Researcher: The target is fluoroacetyl-CoA thioesterase from Alphaproteobacteria: MVQTLEVGATHTLDVLVTDANTAAHLAENGETLPPVFATPFMLAAMERACAAILSTTLEDGDVSVGAKIDVSHVAPSPVGVEVLTTARFTDREGPLYWFDVSAKDPGGLIGKGRIARAILSMDNLMARAEVRR

The starting nanobody, numbered sequentially along its chain, is: QVQLVESGGGLAKPGGSLRLSCVATGTSVRDAYAGWYRQAPGKDRELVAEILHNGQTGYADSVKGRFTISRDDAKNAVYLQMSDLKSEDTAVYYCNIIDVYFGGGGVAFDSYWGQGTRVTVSS

Co-folded model of the target and the binder:
């Protein structure tokens, strides 16, 4: 089968927790949310780590996009700590590239799971998006 | 509604050739992932040939050099040219198409499969 990535390839990102990436920052309309690292930002860091691995195999005109996310966020991180997010490529099933992902702060594991991303042509993706207008 | 219709199977002699076709409606094969799988009686379904969105092709070792996968965007079809057929190629062959994009068919959805076309190679 097609082999473009080495199984076990990894990438780690470092994200500082600030007021801007807390759940409290996302609150609207009188909502009360805690001032800890927000799940959407943890997921974004995980996706960025996966995308960085895939960037080594992209041809001109291609992009990677998120496809599936199965991740648990299991601990809160306060403002001022750093979160290390690691992705590891495990296998490709058809058009889907699968990754084990984890995130840690100084207190240990804060999230883990699996993410799939796909590679498409940018032009095809944007054309399909425009049809939705 | 996505529909995949496989055809081109049948009876062949060892060393013979067959061309399988998979015609899609309700989805485009252009820039899509496509694969041909086969399942012999009592065995698990196995991937024998694939073509990626960018046209790269891959094959199982058992068929490499004998089978060729291709895609025809104008006819919205995927083909498997089988040459130098052997008795161990006897199986039901299935077309798999995965249309990967956001906003329509979704990336996190099930693969599309045809109902299969039978290939018998009698020795």
């Amino acid at each position: 089968m097609v082999q473009t990535l080495e199984v076990g390839a990894t990438h780690t990102l470092d994200v500082l927790v600030t007021d801007a990436n807390t759940a409290a920052h996302l609150a609207e309309n009188g909502e009360t949310l805690p001032p800890v690292f927000a799940t959407p930002f943890m997921l974004a860091a995980m996706e960025r780590a996966c995308a960085a691995i895939l960037s080594t195999t992209l041809e001109d005109g291609d992009v990677s996009v998120g496809a599936k996310i199965d991740v648990s966020h299991v601990a809160p991180s306060p403002v001022g700590v750093e979160v290390l997010t690691t992705a590891r490529f495990t296998d490709r099933e058809g058009p889907l590239y699968w990754f084990d992902v984890s995130a840690k702060d100084p207190g240990g594991l804060i999230g883990k799971g699996r993410i799939a991303r796909a590679i498409l042509s940018m032009d095809n993706l944007m054309a399909r998006a425009e049809v939705r207008r | 509604q996505v529909q995949l219709v496989e055809s081109g199977g049948g009876l062949a002699k060892p060393g013979g050739s067959l061309r399988l076709s998979c015609v899609a409606t309700g989805t485009s094969v252009r820039d899509a992932y496509a694969g041909w799988y086969r399942q012999a009686p009592g065995k698990d379904r196995e991937l024998v040939a694939e073509i990626l969105h960018n046209g790269q092709t891959g094959y199982a070792d058992s068929v490499k050099g004998r089978f060729t996968i291709s895609r025809d965007d104008a006819k919205n079809a995927v083909y498997l040219q089988m040459s130098d057929l052997k008795s161990e190629d006897t199986a039901v062959y299935y077309c798999n198409i995965i249309d990967v994009y956001f906003g329509g068919g979704g990336v996190a959805f099930d693969s599309y499969w045809g109902q299969g076309t039978r290939v018998t190679v009698s020795s």

Modeller: Every structure and outcome here is a computed prediction, and none is an experimental measurement.

Researcher: Evaluate F102G: is the mutant predicted to bind better, worse or about the same?

Modeller: Better, by prediction. In the binder's CDR3, F102 rests against target V65, while glycine makes no lasting contact. Its neighbour Y101, however, gains a hydrogen bond to the backbone of target S121. Removing the ring may give the loop freedom to settle differently. This mutant becomes the template for further swaps.

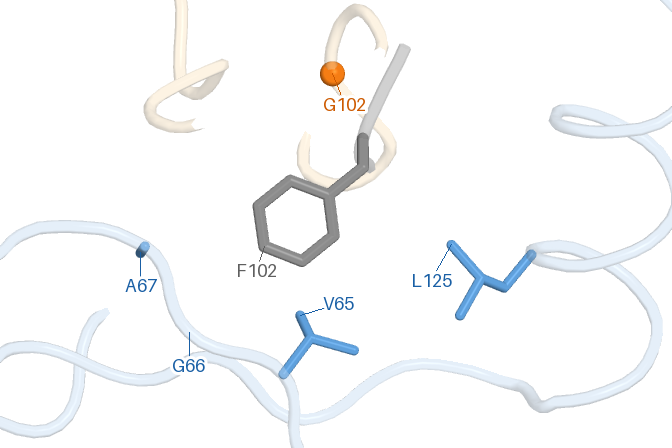
F102G near target V65, G66, A67 and L125, with the old side chain gray, the new one orange and target residues blue. The close-ups each come from a single predicted structure, whose polar contacts are dashed; the text goes by what most predictions agree on, which may be fewer bonds.

Researcher: Say whether D31Y raises predicted binding.

Modeller: It doesn't; predicted binding is flat. D31 in CDR1 hydrogen-bonds to N124 on a target helix, and tyrosine lies against that same residue instead. A polar contact and a ring contact seem about equally useful here. The template keeps D31.

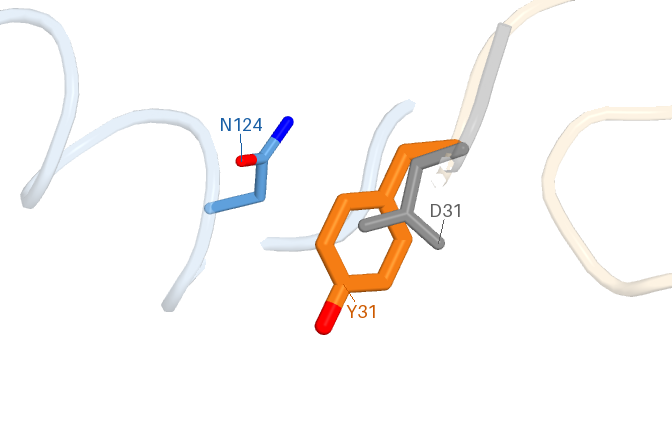
D31Y beside target N124.

Researcher: If L52P were made, would binding be expected to suffer?

Modeller: Yes, predicted binding would suffer badly. L52 in CDR2 nestles against target V2, whereas proline only grazes target R92. The binder shifts: its L47 and E50 leave target M1, and E50 loses its hydrogen bond to the V2 backbone. Proline's rigid ring and missing amide hydrogen may distort the segment holding the target's N-terminus.

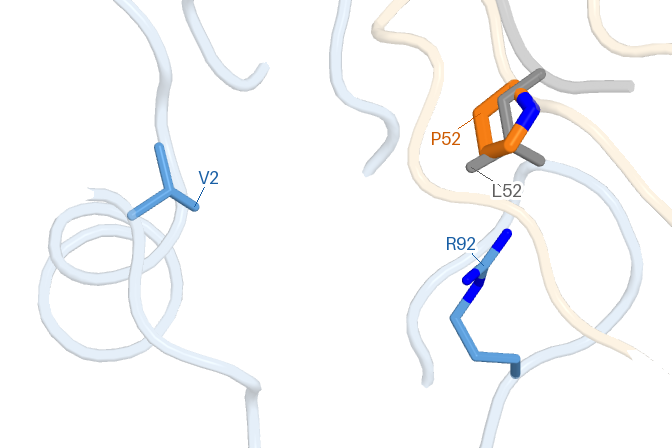
L52P with target V2 and R92.

Researcher: Following Q56R, how does modelled binding compare with the template's?

Modeller: It is comparable. Q56 in CDR2 leans on target V2, while arginine forms a salt bridge with target E59. The new charge pair may merely compensate for the lost contact, so Q56 stays.

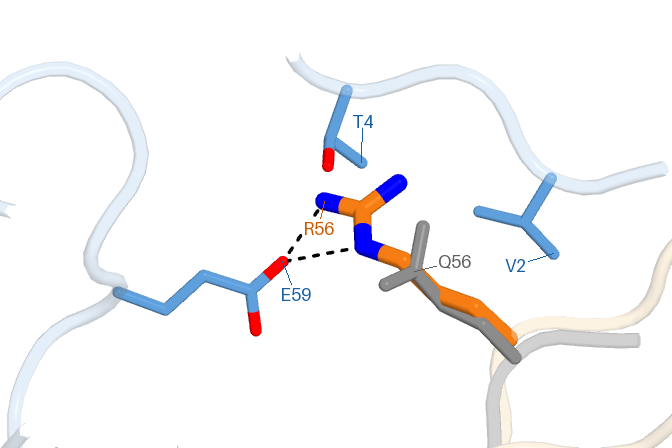
Q56R with target V2, T4 and E59.

Researcher: Is F109Y predicted to be a better, worse or equivalent binder?

Modeller: Equivalent. F109 in CDR3 sits against target A67, L96 and A118, a nonpolar patch. With its added hydroxyl, tyrosine retains only L96. That this costs nothing evident suggests the binder depends little on filling the patch from this position. The template is unchanged.

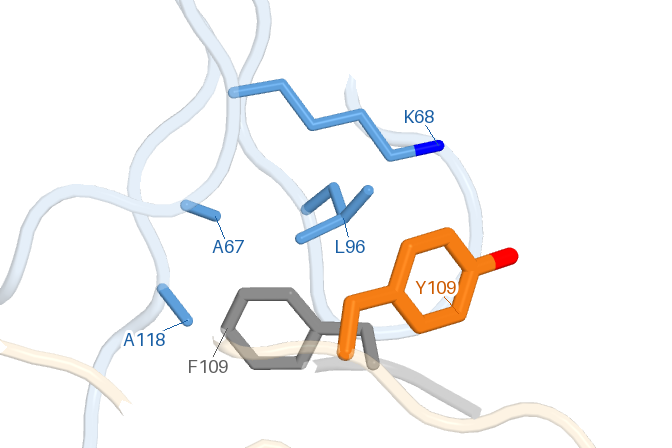
F109Y with target A67, K68, L96 and A118.

Researcher: Does Y101F+F109V raise predicted binding?

Modeller: It doesn't; the prediction stays level. Binder Y101 touches target L120, N124, L125 and R128 and hydrogen-bonds to the S121 backbone. Phenylalanine, lacking the hydroxyl, keeps just L125 and R128. Valine at 109 has no stable hold on the target. These CDR3 contacts look dispensable, but neither swap is kept.

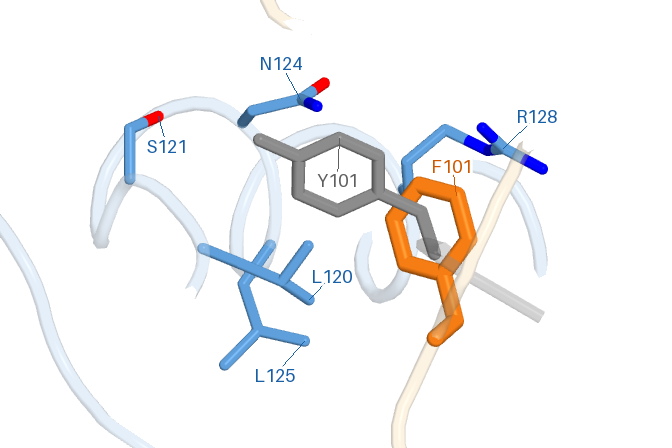
Y101F with target L120, S121, N124, L125 and R128.

Researcher: Would L52F+F109M hurt binding in the model?

Modeller: Yes, modelled binding would suffer. Phenylalanine at 52 meets target R92 instead of V2, and methionine at 109 leaves the nonpolar patch, just brushing target K68. Binder Q56 gains a hydrogen bond to target E59, but N54 loses its own. The bonds from binder E50 and Y59 to the backbone of target V2 and M1 also go. I suspect the bulkier residue at 52 disturbs CDR2, though the swaps aren't separated.

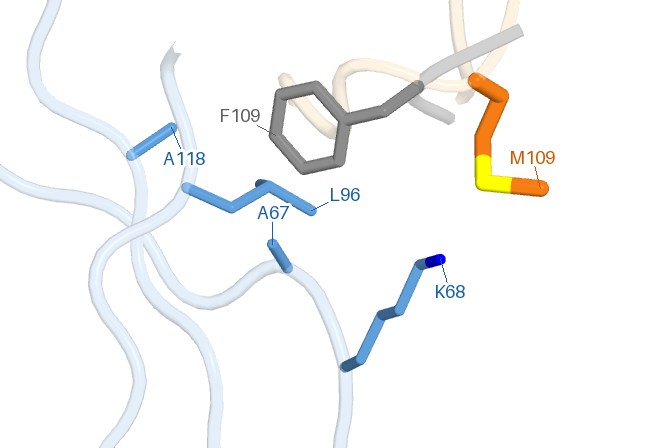
F109M with target A67, K68, L96 and A118.

Researcher: After D99E+Y101S, how does predicted binding compare with the template's?

Modeller: It is much the same. D99 in CDR3 forms a salt bridge with target R128, while the longer glutamate finds no consistent partner here. Serine at 101 gives up the tyrosine's broad contact and only skims R128. The contacts don't explain why so much can go without a penalty. The template stands.

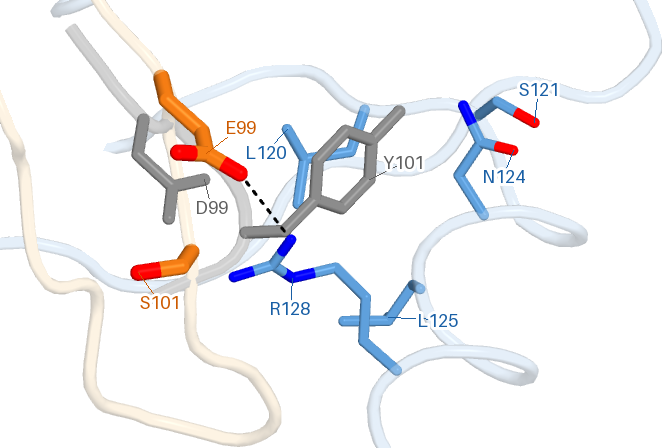
D99E+Y101S with target L120, S121, N124, L125 and R128.

Researcher: Evaluate Y59G+F109L: better, worse or equivalent in the prediction?

Modeller: A worse predicted binder. Y59 in CDR2 makes a backbone-to-backbone hydrogen bond with target M1, and glycine preserves it. Leucine at 109 loses the nonpolar patch, but so does valine in a mutant that holds level. Glycine might loosen the binder's strand, though the contacts leave the cause open.

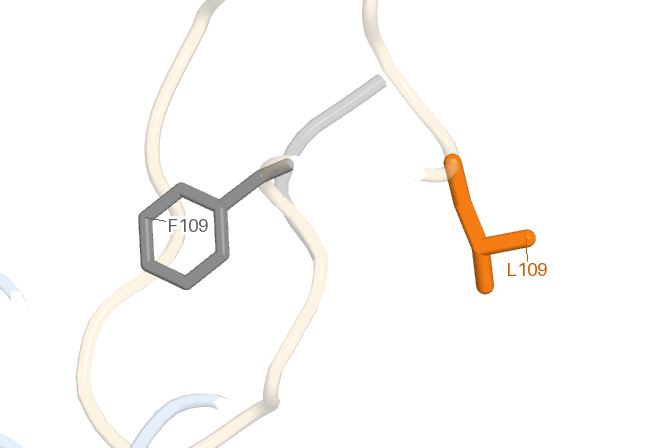
F109L, with the old binder laid onto the new pose and no target residue close enough to draw.

Researcher: Say whether N54F+G58N raises modelled binding.

Modeller: It doesn't; it lowers it sharply. In the template's CDR2, N54 hydrogen-bonds to target E59, and G58 lies just within reach of target M1 and V2. The mutant has no reliable placement on the target, so its contacts are unknown. Phenylalanine cannot supply that hydrogen bond, and asparagine may crowd the target's N-terminus; either could be responsible.

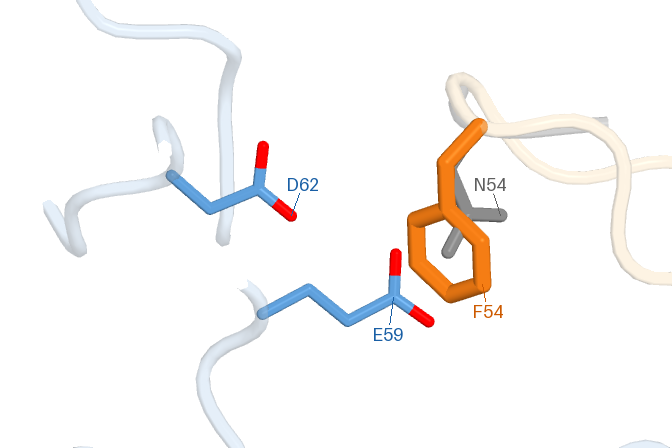
N54F laid onto the earlier design's pose, with target E59 and D62.

Researcher: If L52F+Y59V were made, would predicted binding suffer?

Modeller: Yes, it would. Phenylalanine at 52 again trades target V2 for R92, and valine at 59 loses the backbone bond to target M1. Binder Q56 picks up M1, but L47 and E50 release it, and E50 no longer bonds to the V2 backbone. Both mutants with L52F weaken this grip, which points toward position 52 without isolating it.

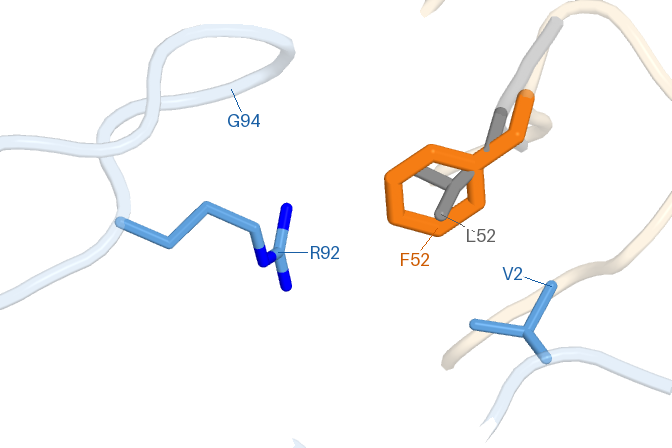
L52F with target V2, R92 and G94.

Researcher: Following L52E+H53Q, where does the binder stand against the template?

Modeller: It is predicted to bind far worse, and cannot be positioned with confidence. In the template, L52 covers target V2, while H53 hydrogen-bonds to target D62 and fits against D62, I119 and L120. Glutamate would bring a charge to a nonpolar contact, and glutamine lacks histidine's flat ring. Either change, or both, could undo the CDR2 fit.

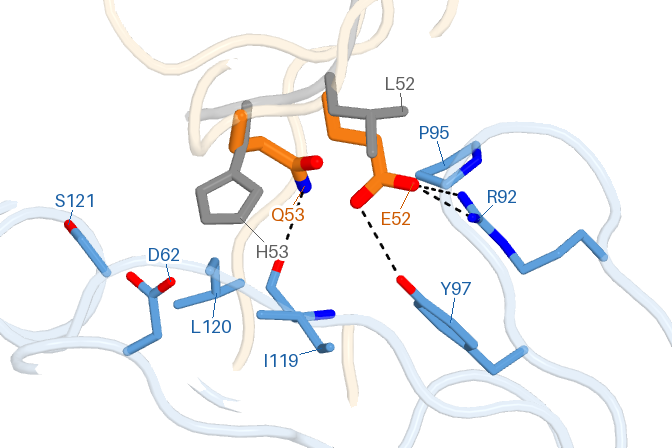
L52E+H53Q with target D62, R92, P95, I119 and L120.

Researcher: Evaluate Y33W+F109Q: is predicted binding better, worse or equivalent?

Modeller: Better. Y33 in CDR1 lies on the target loop at G94 and P95, and tryptophan covers the same residues with a broader ring. Glutamine at 109 leaves the nonpolar patch, and CDR3 rearranges. Binder V100 moves from target L120 to A118. Binder Y101 gives up target N124 and its S121 bond, gaining V65 and a hydrogen bond to the G66 backbone. Aromatic rings often stack well on proline, but the gain belongs to the pair of swaps. Both enter the template.

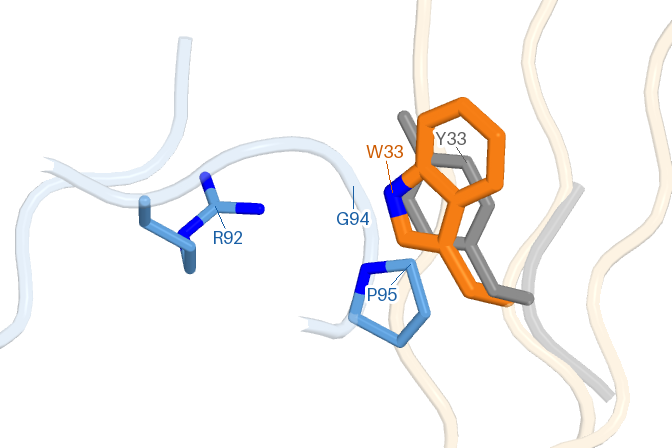
Y33W with target R92, G94 and P95.

Researcher: Does W33S+Y59K raise binding in the model?

Modeller: It doesn't; modelled binding drops steeply, and no dependable binding arrangement emerges. Serine removes the ring that covers target G94 and P95, while lysine puts a positive charge where the binder's backbone pairs with target M1. Losing the ring is a plausible cause, but lysine may contribute.

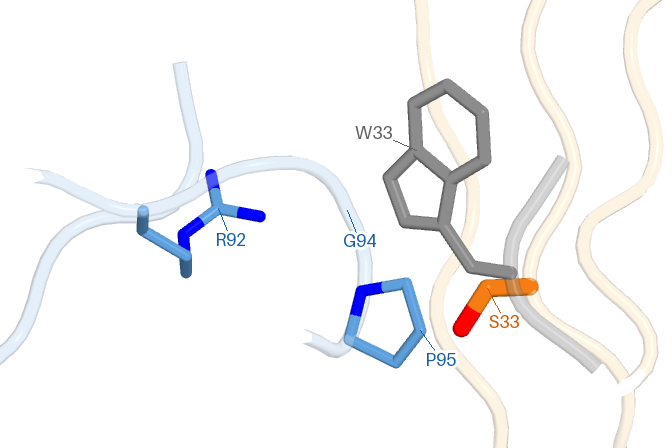
W33S with target R92, G94 and P95.

Researcher: Would R30Y+D99E be expected to harm binding?

Modeller: No, predicted binding would hold steady. R30 in CDR1 has no regular partner, whereas tyrosine touches and hydrogen-bonds to target N124, and its backbone bonds to target R128. This time glutamate at 99 keeps the R128 salt bridge and lies against that residue. Binder H53 also gains a bond to the backbone of target I119. The added contacts bring no clear benefit, so neither swap carries forward.

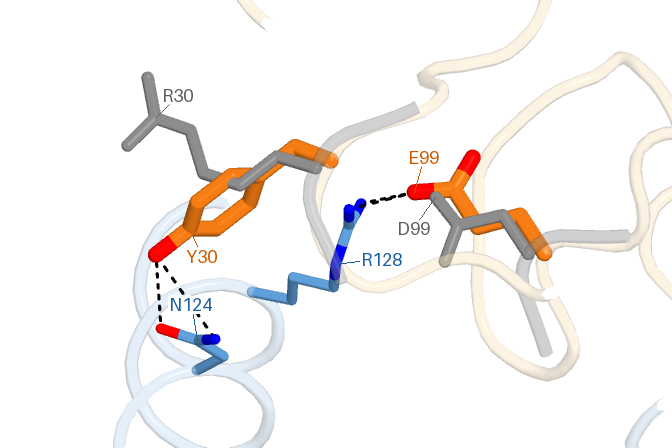
R30Y+D99E with target N124 and R128.

Researcher: Following Y59D, how does predicted binding compare with the template's?

Modeller: It is comparable. Aspartate maintains the backbone hydrogen bond to target M1, which needs no aromatic ring. So the tyrosine itself appears replaceable, although the poorer mutants with glycine, valine or lysine here, all paired with other swaps, leave its tolerance uncertain. Y59 stays.

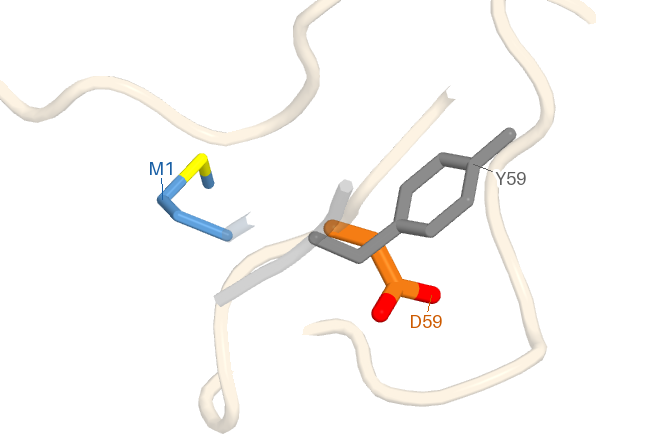
Y59D beside target M1.

Researcher: Evaluate W33L: a better, worse or equivalent predicted binder?

Modeller: A much worse one. Leucine still touches target G94 and P95, but hydrogen bonds elsewhere vanish: binder N54 to target E59, and binder Y59 to target M1. Binder V100 returns from target A118 to L120, Y101 gains target R128, and binder G106 pairs its backbone with target G66, without rescuing the result. This lone swap suggests that a broad, flat ring at 33 seats the binder in a way a branched side chain cannot.

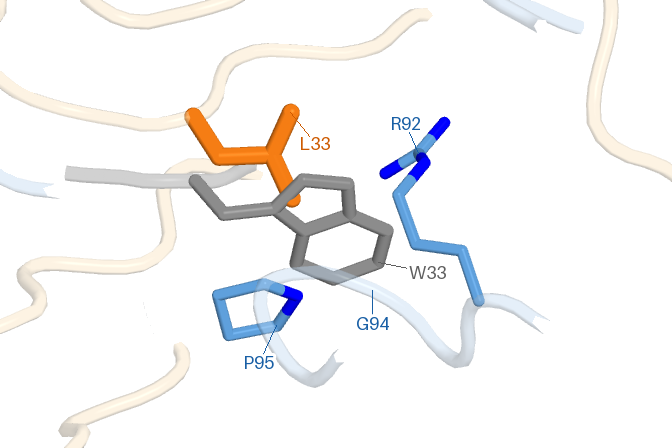
W33L with target R92, G94 and P95.

Researcher: Which design comes out best overall?

Modeller: The template carrying Y33W+F102G+F109Q. It is predicted to bind far better than the starting nanobody, with moderate confidence in the modelled interface. Its sequence is: QVQLVESGGGLAKPGGSLRLSCVATGTSVRDAWAGWYRQAPGKDRELVAEILHNGQTGYADSVKGRFTISRDDAKNAVYLQMSDLKSEDTAVYYCNIIDVYGGGGGVAQDSYWGQGTRVTVSS

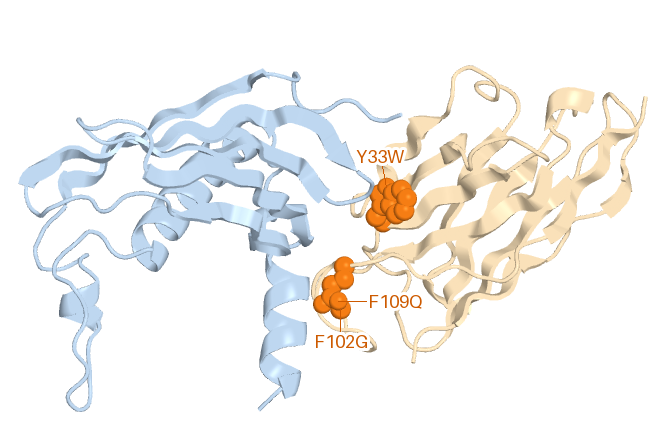
The final complex, with the target pale blue, the binder pale orange and side chains that differ from the start as orange spheres.

Researcher: What does this target want from a binder?

Modeller: The predictions favor a large aromatic at binder position 33, over target G94 and P95, with tryptophan in the best design. They also favor an intact grip on the target's N-terminus: binder L47 against M1, L52 against V2, the backbone at 59 paired with M1, and E50 bonding to the V2 backbone while forming a salt bridge with target R92. Binder H53 and N54 supply hydrogen bonds to target D62 and E59 and look worth preserving, though they change only in paired swaps.

CDR3 is more forgiving. Binder I98 and V100 offer nonpolar contact to target P95, glycine is favored over phenylalanine at 102, and position 109 needs no ring. Extra contacts with target N124 and R128 bring no evident predicted gain.

The things to avoid are leucine at 33 and proline at 52. With less certainty, the predictions also discourage serine at 33, a bulky or acidic residue at 52, and other changes that disturb how CDR2 holds target M1 and V2.